# Redesigning a minibinder for beta-hydroxyacyl-ACP dehydratase

The target is beta-hydroxyacyl-ACP dehydratase from Buchnera aphidicola.

Target sequence: MENFVTKNKKNIIKNDVLSLLPHKYPFIFIDKIIYCNNKNYIQTLKNVSLNDLFMHSHFVNNPIFPGVHILEVMSQSAYILLKKILLCDSTIFFPLVKIQNAIFKRCVYPGDQMIINTFLKFQRHGLFSFQSIVLIKSKVIAKALIFLMHKN

Starting binder sequence: GLSARFGDYEIFVVPLDDGKYVILVIDKDDNAAVQVVVDPDKALSFTPESAESLFKLSDEEDRKKVLAAIKDFLKNR

Predicted starting complex, target first:
């Protein structure tokens, strides 16, 4: 006899991310929150699989995780941090209004583990700016400034 | 305000809930990053030689400057 906890083990591991992002599967990229100080820093994790490429791309003979998906990973990390900063419920939406200074240094492949460091840079009149830096094995993969809006 | 550009490096020093700090050091070309979690009392006792092994910085003057910047952030926390 299998209990309900075993049935939902996968969802239990991701519950923090699922409750903090407005996205639905399969558009949620963040696998885990490693650290968060609930003020100005979050560190998240994304394991890149071949299935990620199949679900979001038609390029089957060159398995590179697309740069636009890396930007989405950064944006989801910033969104989680903003929800934690504001201590708000799931009914409030924070639109992405700007991406600035995006740099992609290295390709990302299936089997790679991305560590996403996201820092609140400033806030002004409901605009929140985040520096996001993506690492694989101590190499910078990508950087960008992510701007989210909170209108109240 | 958790970062400063210092010569050829950008340094982030971020407090965690347990009293430790994440220190992220990125070189000028965004080619390499070193990320460590440290106790602030231990970080204040670091030497230029500790900085070499911990941050993998090859240039001696860079090690001194990065370490001084980290200690300044930690002293003003």
């Amino acid at each position: 006899m299998e209990n309900f906890v075993t049935k939902n083990k996968k969802n239990i591991i991701k519950n923090d991310v699922l409750s903090l992002l407005p996205h639905k599967y399969p558009f949620i990229f963040i696998d885990k929150i490693i650290y968060c100080n609930n003020k100005n820093y979050i560190q998240t994790l994304k394991n890149v699989s071949l299935n990620d490429l199949f679900m979001h791309s038609h390029f089957v003979n060159n398995p590179i995780f697309p740069g636009v998906h890396i930007l989405e990973v950064m944006s989801q990390s910033a969104y989680i941090l903003l929800k934690k900063i504001l201590l708000c419920d799931s009914t409030i939406f924070f639109p992405l209004v700007k991406i600035q200074n995006a740099i992609f240094k290295r390709c990302v492949y299936p089997g790679d583990q991305m560590i996403i460091n996201t820092f609140l840079k400033f806030q002004r009149h409901g605009l929140f700016s985040f520096q996001s830096i993506v690492l694989i094995k101590s190499k910078v993969i990508a950087k960008a400034l992510i701007f989210l809006m909170h209108k109240n | 305000g958790l970062s400063a550009r210092f010569g050829d490096y950008e340094i982030f020093v971020v407090p965690l809930d347990d009293g430790k700090y994440v220190i992220l050091v990125i070189d000028k070309d965004d080619n390499a990053a070193v990320q460590v979690v440290v106790d602030p009392d231990k970080a204040l006792s670091f030497t230029p030689e500790s900085a070499e092994s911990l941050f993998k910085l090859s240039d001696e003057e860079d090690r001194k400057k990065v370490l001084a910047a980290i200690k300044d952030f930690l002293k003003n926390r």

All structures and binding outcomes here are computational predictions, not measurements.

## D to N at position 30, N to G at position 31

The binder's loop residue D30 rests against target K105, V140 and K143, forming a salt bridge with K143. Its neighbor N31 makes a backbone hydrogen bond to target R106. Replacing both is predicted to hurt binding, so the starting binder remains the working design. No reliable pose emerges, perhaps because a useful negative charge is gone.

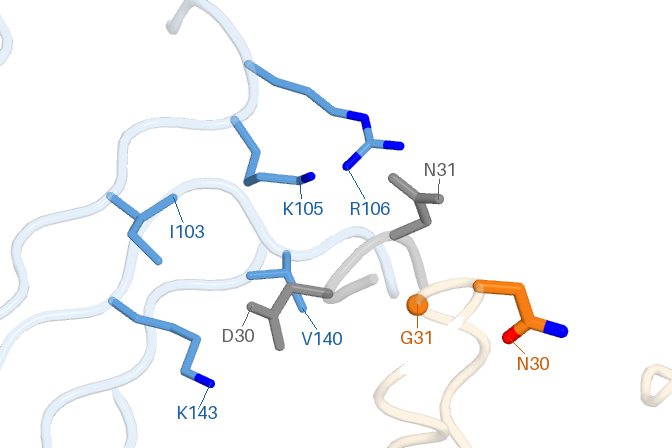
D30 to N and N31 to G near target K105, R106 and K143, with old side chains gray, new ones orange and target residues blue. Only one of the repeated predictions is pictured each time, with dashes for its possible hydrogen bonds; a bond that most other predictions lack is treated as absent in the text.

## V to L at position 22, L to D at position 24

On the binder's third strand, V22 contacts target Y41, and L24 contacts N117 and F119. The variant is predicted to roughly preserve affinity and is not kept. It docks differently: L22 grazes target V140, while D24 meets I133 and pairs with K143. That salt bridge may offset the lost packing.

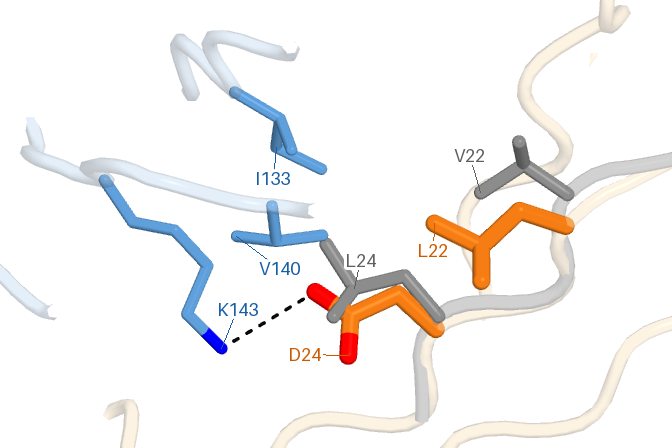
V22 to L and L24 to D near target I133, V140 and K143.

## L to R at position 2, N to Q at position 31

In the binder's loops, L2 touches target N40 and N31 bonds to R106. Computationally, this variant binds comparably to the working design, which stays. R2 finds no lasting partner and Q31 only brushes target S138 and K139, suggesting neither original side chain is essential.

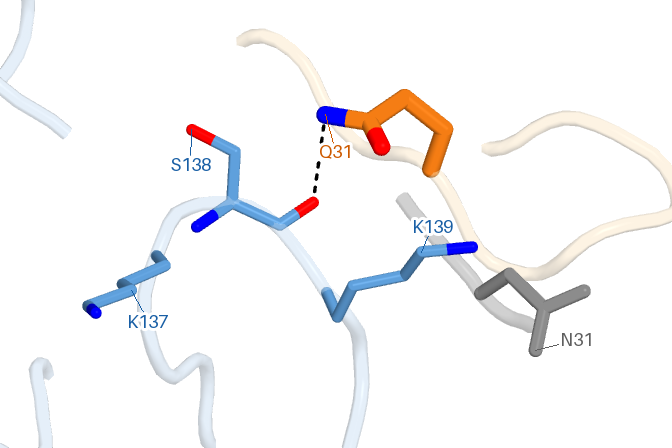
N31 to Q near target S138 and K139.

## E to I at position 10, D to N at position 30

Binder E10, on the second strand, shares target K143 with D30 as a salt bridge partner. The predicted effect of these replacements is weaker binding. The binder cannot be placed with confidence, plausibly because both acids facing that lysine are gone.

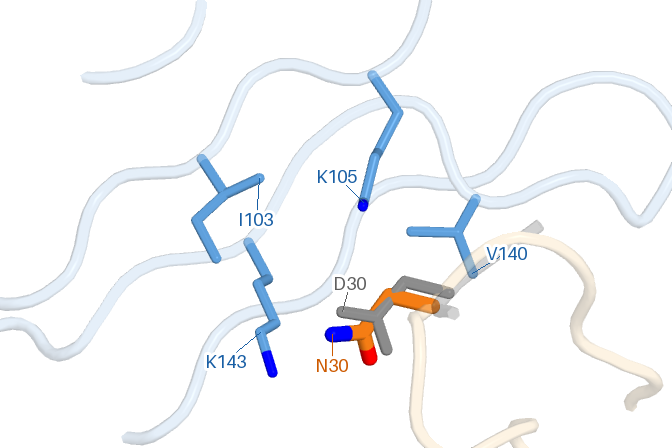
D30 to N near target K105, V140 and K143.

## D to N at position 17, N to E at position 31

Binder loop residue D17 skims target C36, N37 and N38, while N31 bonds to R106. This change is predicted to help binding, and the variant becomes the working design. N17 settles against target N37, and E31 forms a salt bridge with R106. An acid should suit that basic loop, though either replacement could supply the gain.

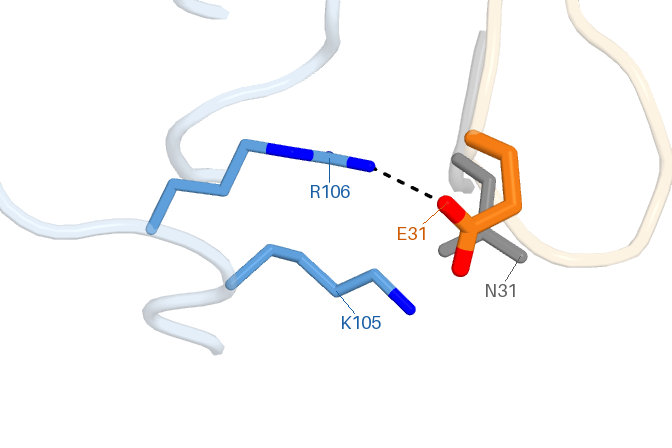
N31 to E near target K105 and R106.

## V to T at position 22, D to S at position 29

Binder V22 leans on target Y41, and loop residue D29 makes a backbone hydrogen bond to K105. The variant is expected to reduce affinity. Neither new residue holds a contact, and binder P15, L16 and N17 lose their links to target N37 or Y41. A polar threonine may unsettle the packing around that tyrosine.

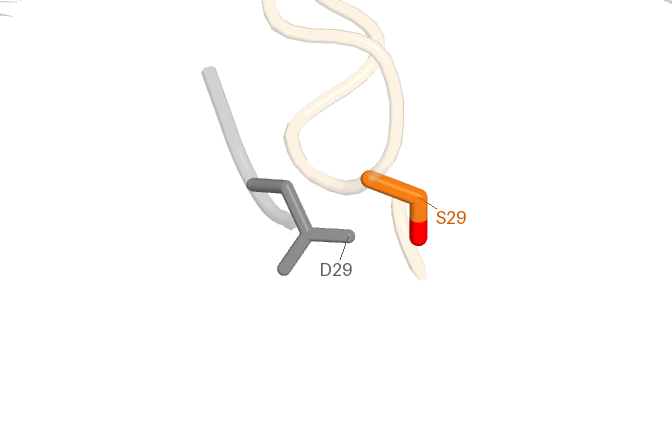
D29 to S, with no target residue near enough to draw.

## L to N at position 2, V to W at position 14

Binder L2 now has no stable partner, while V14, on the second strand, sits against target Y41 and F119. In the model, this variant binds far less favorably than the working design. Its placement is uncertain, and tryptophan may be too bulky beside those rings.

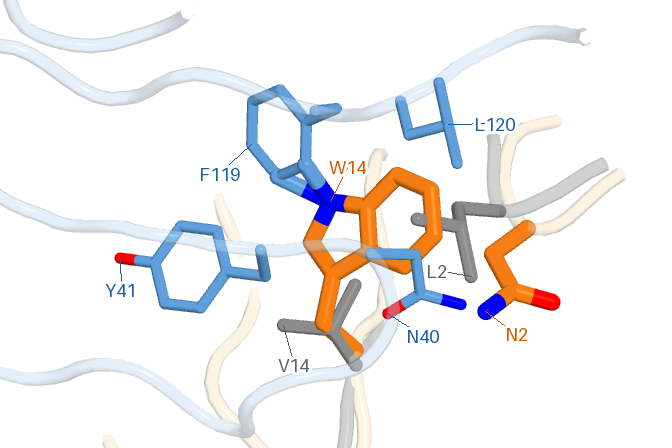
V14 to W and L2 to N near target N40, Y41 and F119.

## E to H at position 10, F to M at position 12

Binder E10 pairs with target K143, and F12, on the same strand, covers F119 and I133. The computed effect is to weaken binding greatly. No convincing pose remains, possibly because a charge pair and a broad aromatic surface disappear together.

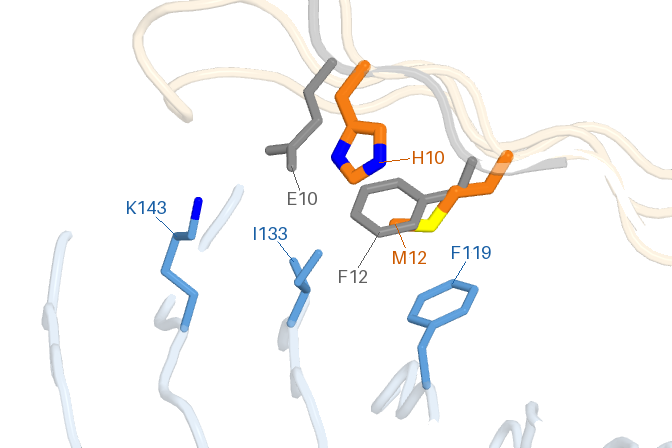
E10 to H and F12 to M near target F119, I133 and K143.

## L to K at position 24, D to Y at position 30

Binder L24 touches target F119, while D30 lies against K105 and V140 and pairs with K143. The change is predicted to hurt binding badly. The docking is unresolved. Adding positive charge and removing negative charge probably both work against a site rich in lysines.

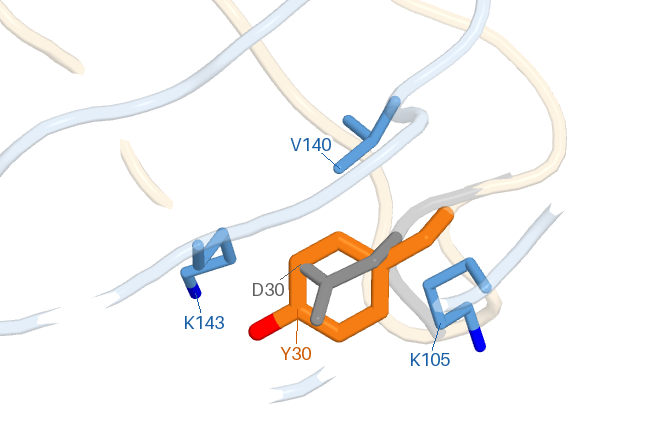
D30 to Y near target K105, V140 and K143.

## L to F at position 16, V to T at position 37

Binder L16, on the second strand, contacts target Y35 and Y41, and V37, on the fourth, also meets Y35. The variant is predicted to lower affinity. F16 keeps only Y35, T37 disengages, and binder N17 and V22 lose target N37 and Y41, respectively. The original aliphatic pair may fit these tyrosines better.

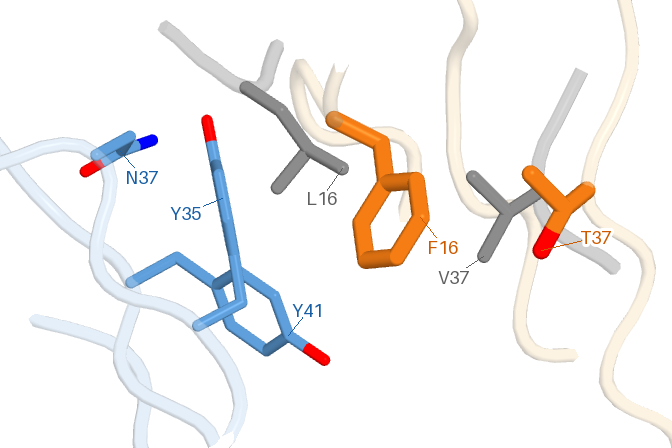
L16 to F and V37 to T near target Y35 and Y41.

## L to K at position 16, L to W at position 24

Both binder leucines face target rings: L16 meets Y35 and Y41, and L24 meets F119. Computationally, the variant binds much worse than the working design. It has no dependable pose, and either lysine's charge or tryptophan's bulk could be responsible.

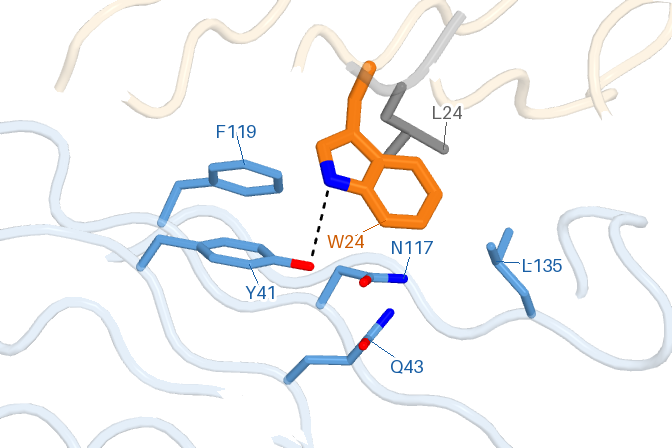
L24 to W near target Y41, N117 and F119.

## N to E at position 17, V to Y at position 37

Binder N17 rests on target N37, and binder V37 on target Y35. The expected effect is much weaker binding. With no trustworthy pose, contacts cannot explain the loss, though added charge or crowding could contribute.

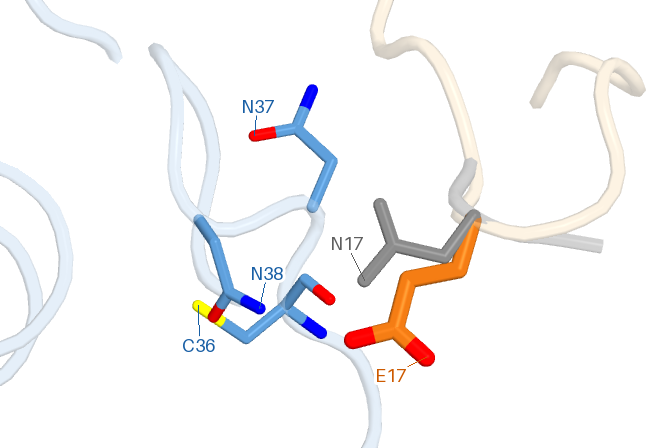
N17 to E near target C36, N37 and N38.

## P to L at position 15, L to I at position 24

Binder P15, on the second strand, bonds through its backbone to target N37, while L24 contacts F119. This change hurts predicted binding. L15 keeps the hydrogen bond, but I24 meets target N117 in place of F119. Isoleucine branches nearer the backbone and may reach the ring less well.

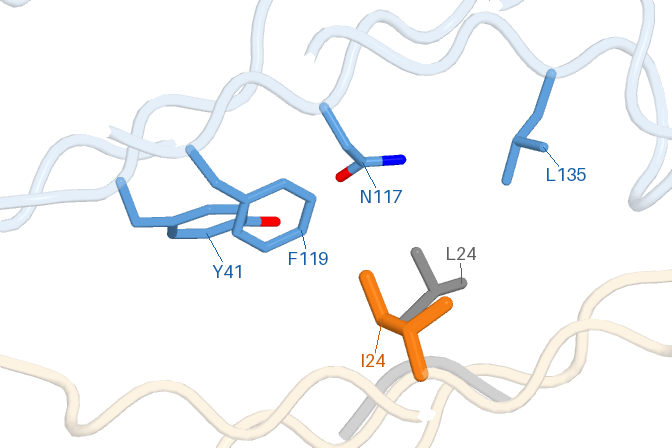
L24 to I near target N117 and F119.

## D to S at position 30, Q to M at position 35

Binder D30 contacts target K105, V140 and K143, and Q35, on the fourth strand, hydrogen bonds to Q43. The variant is predicted to reduce affinity sharply. No clear binding mode appears, perhaps because serine cannot form the K143 salt bridge and methionine lacks glutamine's amide.

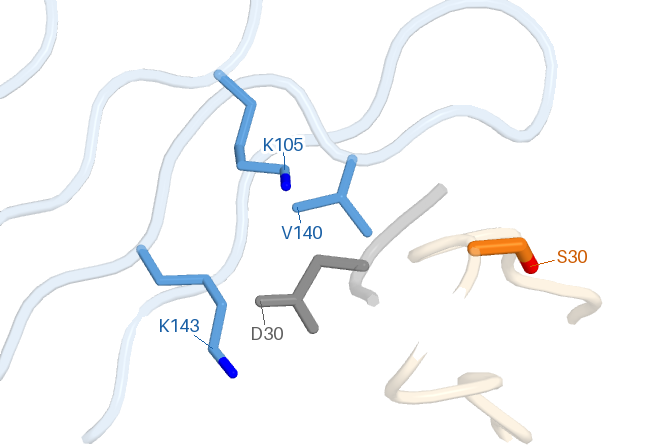
D30 to S near target K105, V140 and K143.

## L to V at position 2, A to L at position 32

Binder L2 lacks a consistent contact, and loop residue A32 just reaches target S138. In the model, this variant binds more favorably, and it becomes the working design. V2 meets target N40, L32 lies against S138, and binder F12 gains Q131. Leucine's longer reach may help, though its share is not isolated.

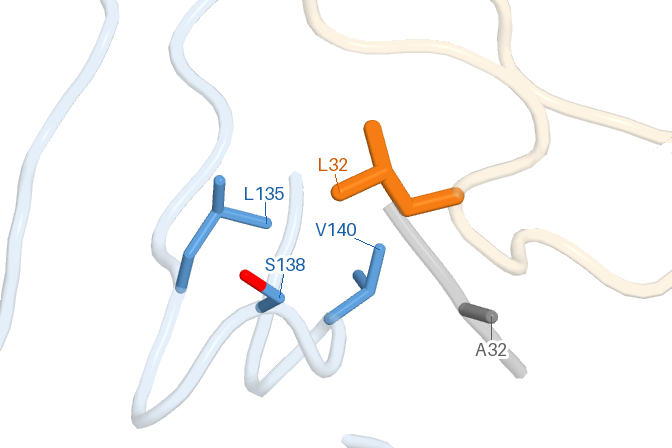
A32 to L near target L135, S138 and V140.

## P to E at position 15, V to F at position 22

Binder P15 bonds to target N37, and V22 touches Y41. The predicted effect is stronger binding, so both replacements join the working design. E15 retains the backbone bond, while F22 spans target Y41 and F119. Binder N17 gains target Y35, although L24 loses N117. A ring bridging both aromatics is a plausible reason, but E15 may also contribute.

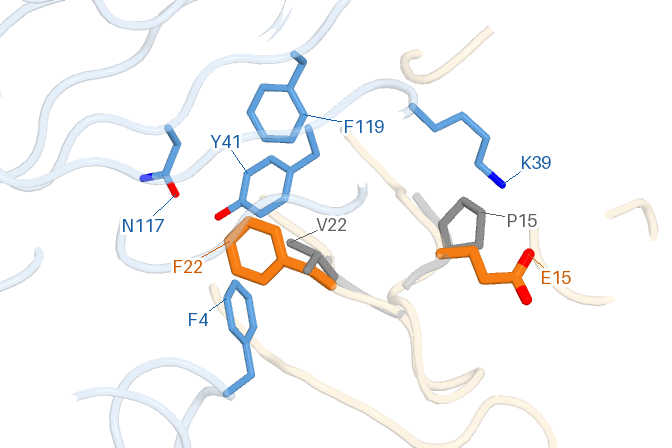
V22 to F and P15 to E near target K39, Y41 and F119.

## I to L at position 26, A to V at position 51, D to Q at position 72

Binder I26, on the third strand, contacts target I133, while helix residues A51 and D72 have no regular target partner. The variant is predicted to enhance affinity and becomes the working design. L26 still meets I133, V51 and Q72 stay unengaged, and binder L24 regains target N117. These small differences do not clearly explain the gain.

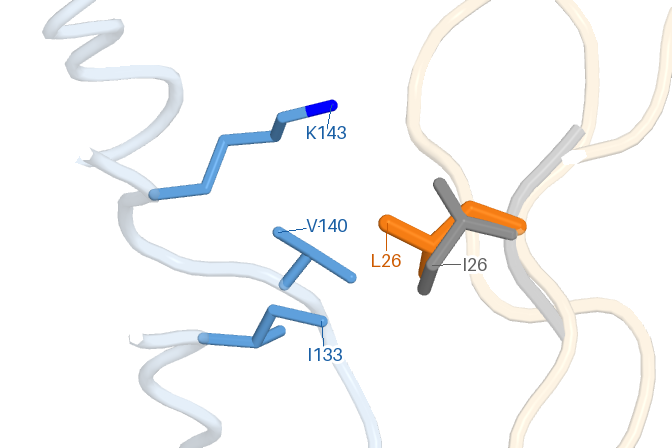
I26 to L near target I133, V140 and K143.

## V to P at position 14, D to T at position 30

Binder V14 now touches target N40, Y41 and F119, while D30 meets K105 and pairs with K143. Computationally, this variant binds far less favorably. P14 keeps both rings and binder V2 gains F119, but T30 only grazes the target, and binder E31 stops resting against K105. The lost salt bridge may matter, as may proline's poor fit in a strand.

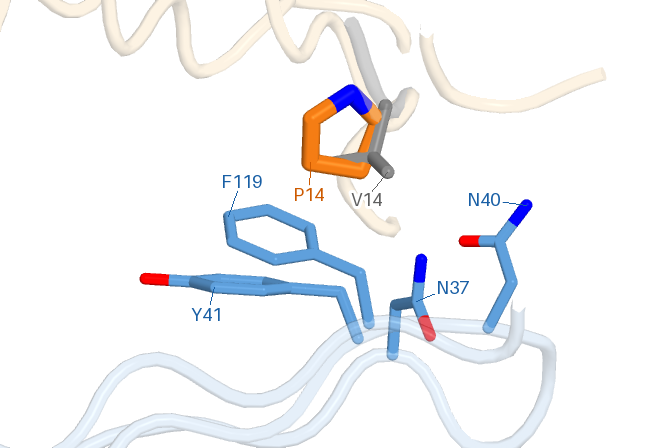
V14 to P near target N40, Y41 and F119.

## V to T at position 14, Q to F at position 35

Binder V14 contacts target N40, Y41 and F119, while Q35 now only brushes L135 and S138. The computed effect is to weaken binding severely. T14 keeps the rings and hydrogen bonds to target N37 and N40, F35 reaches N3 and F4, and binder E31 and A33 gain contacts. However, binder V2 loses target N40, L16 loses Y41, and E10 loses a salt bridge with K121. These losses may outweigh the additions.

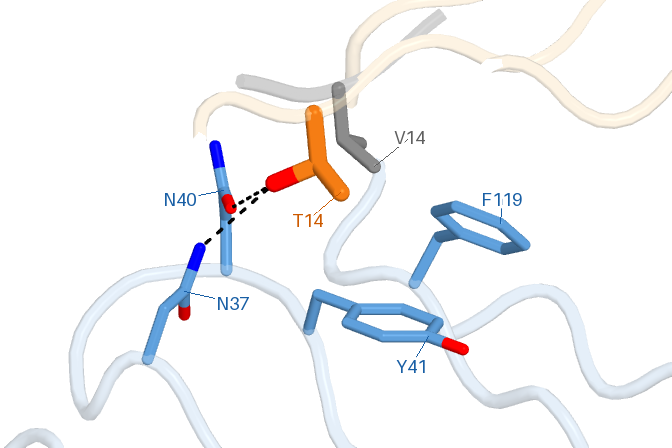
V14 to T near target N37, N40, Y41 and F119.

## What this target wants from a binder

The best design is the variant with L26, V51 and Q72, which also inherits V2, E15, N17, F22, E31 and L32. It is predicted to bind far better than the start, with a confidently modelled interface.

Final binder sequence: GVSARFGDYEIFVVELNDGKYFILVLDKDDELAVQVVVDPDKALSFTPESVESLFKLSDEEDRKKVLAAIKQFLKNR

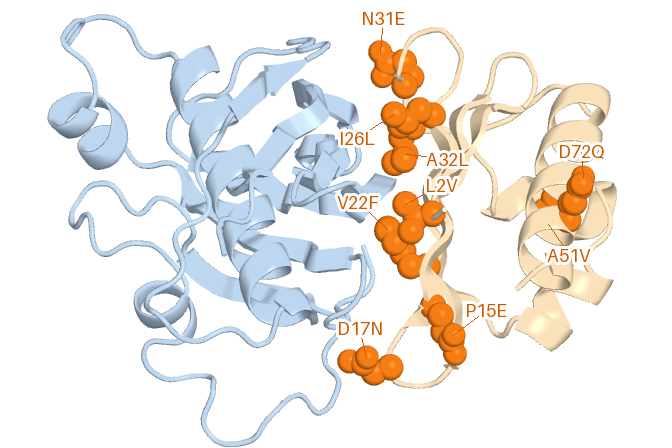
The final complex, with the target pale blue, the binder pale orange and side chains that differ from the start as orange spheres.

Because replacements always come in groups, each position's role is an inference. The predictions favor a hydrophobic sheet facing target Y35, Y41, F119 and I133, with phenylalanine at binder positions 12 and 22, valine at 14, and leucine at 16, 24 and 26.

Around that patch, they favor acids facing the target's basic residues: binder E10 with K121 and K143, D30 with K143, and E31 with K105 and R106. At the edges, the binder's neutral N17 suits target Y35 and N37, V2 meets N40, and L32 meets S138.

The predictions argue against replacing binder D30 or V14, since every variant that does so fares worse. They also disfavor variants that remove the acid at binder position 10, or put lysine, threonine or bulky tryptophan on the hydrophobic face.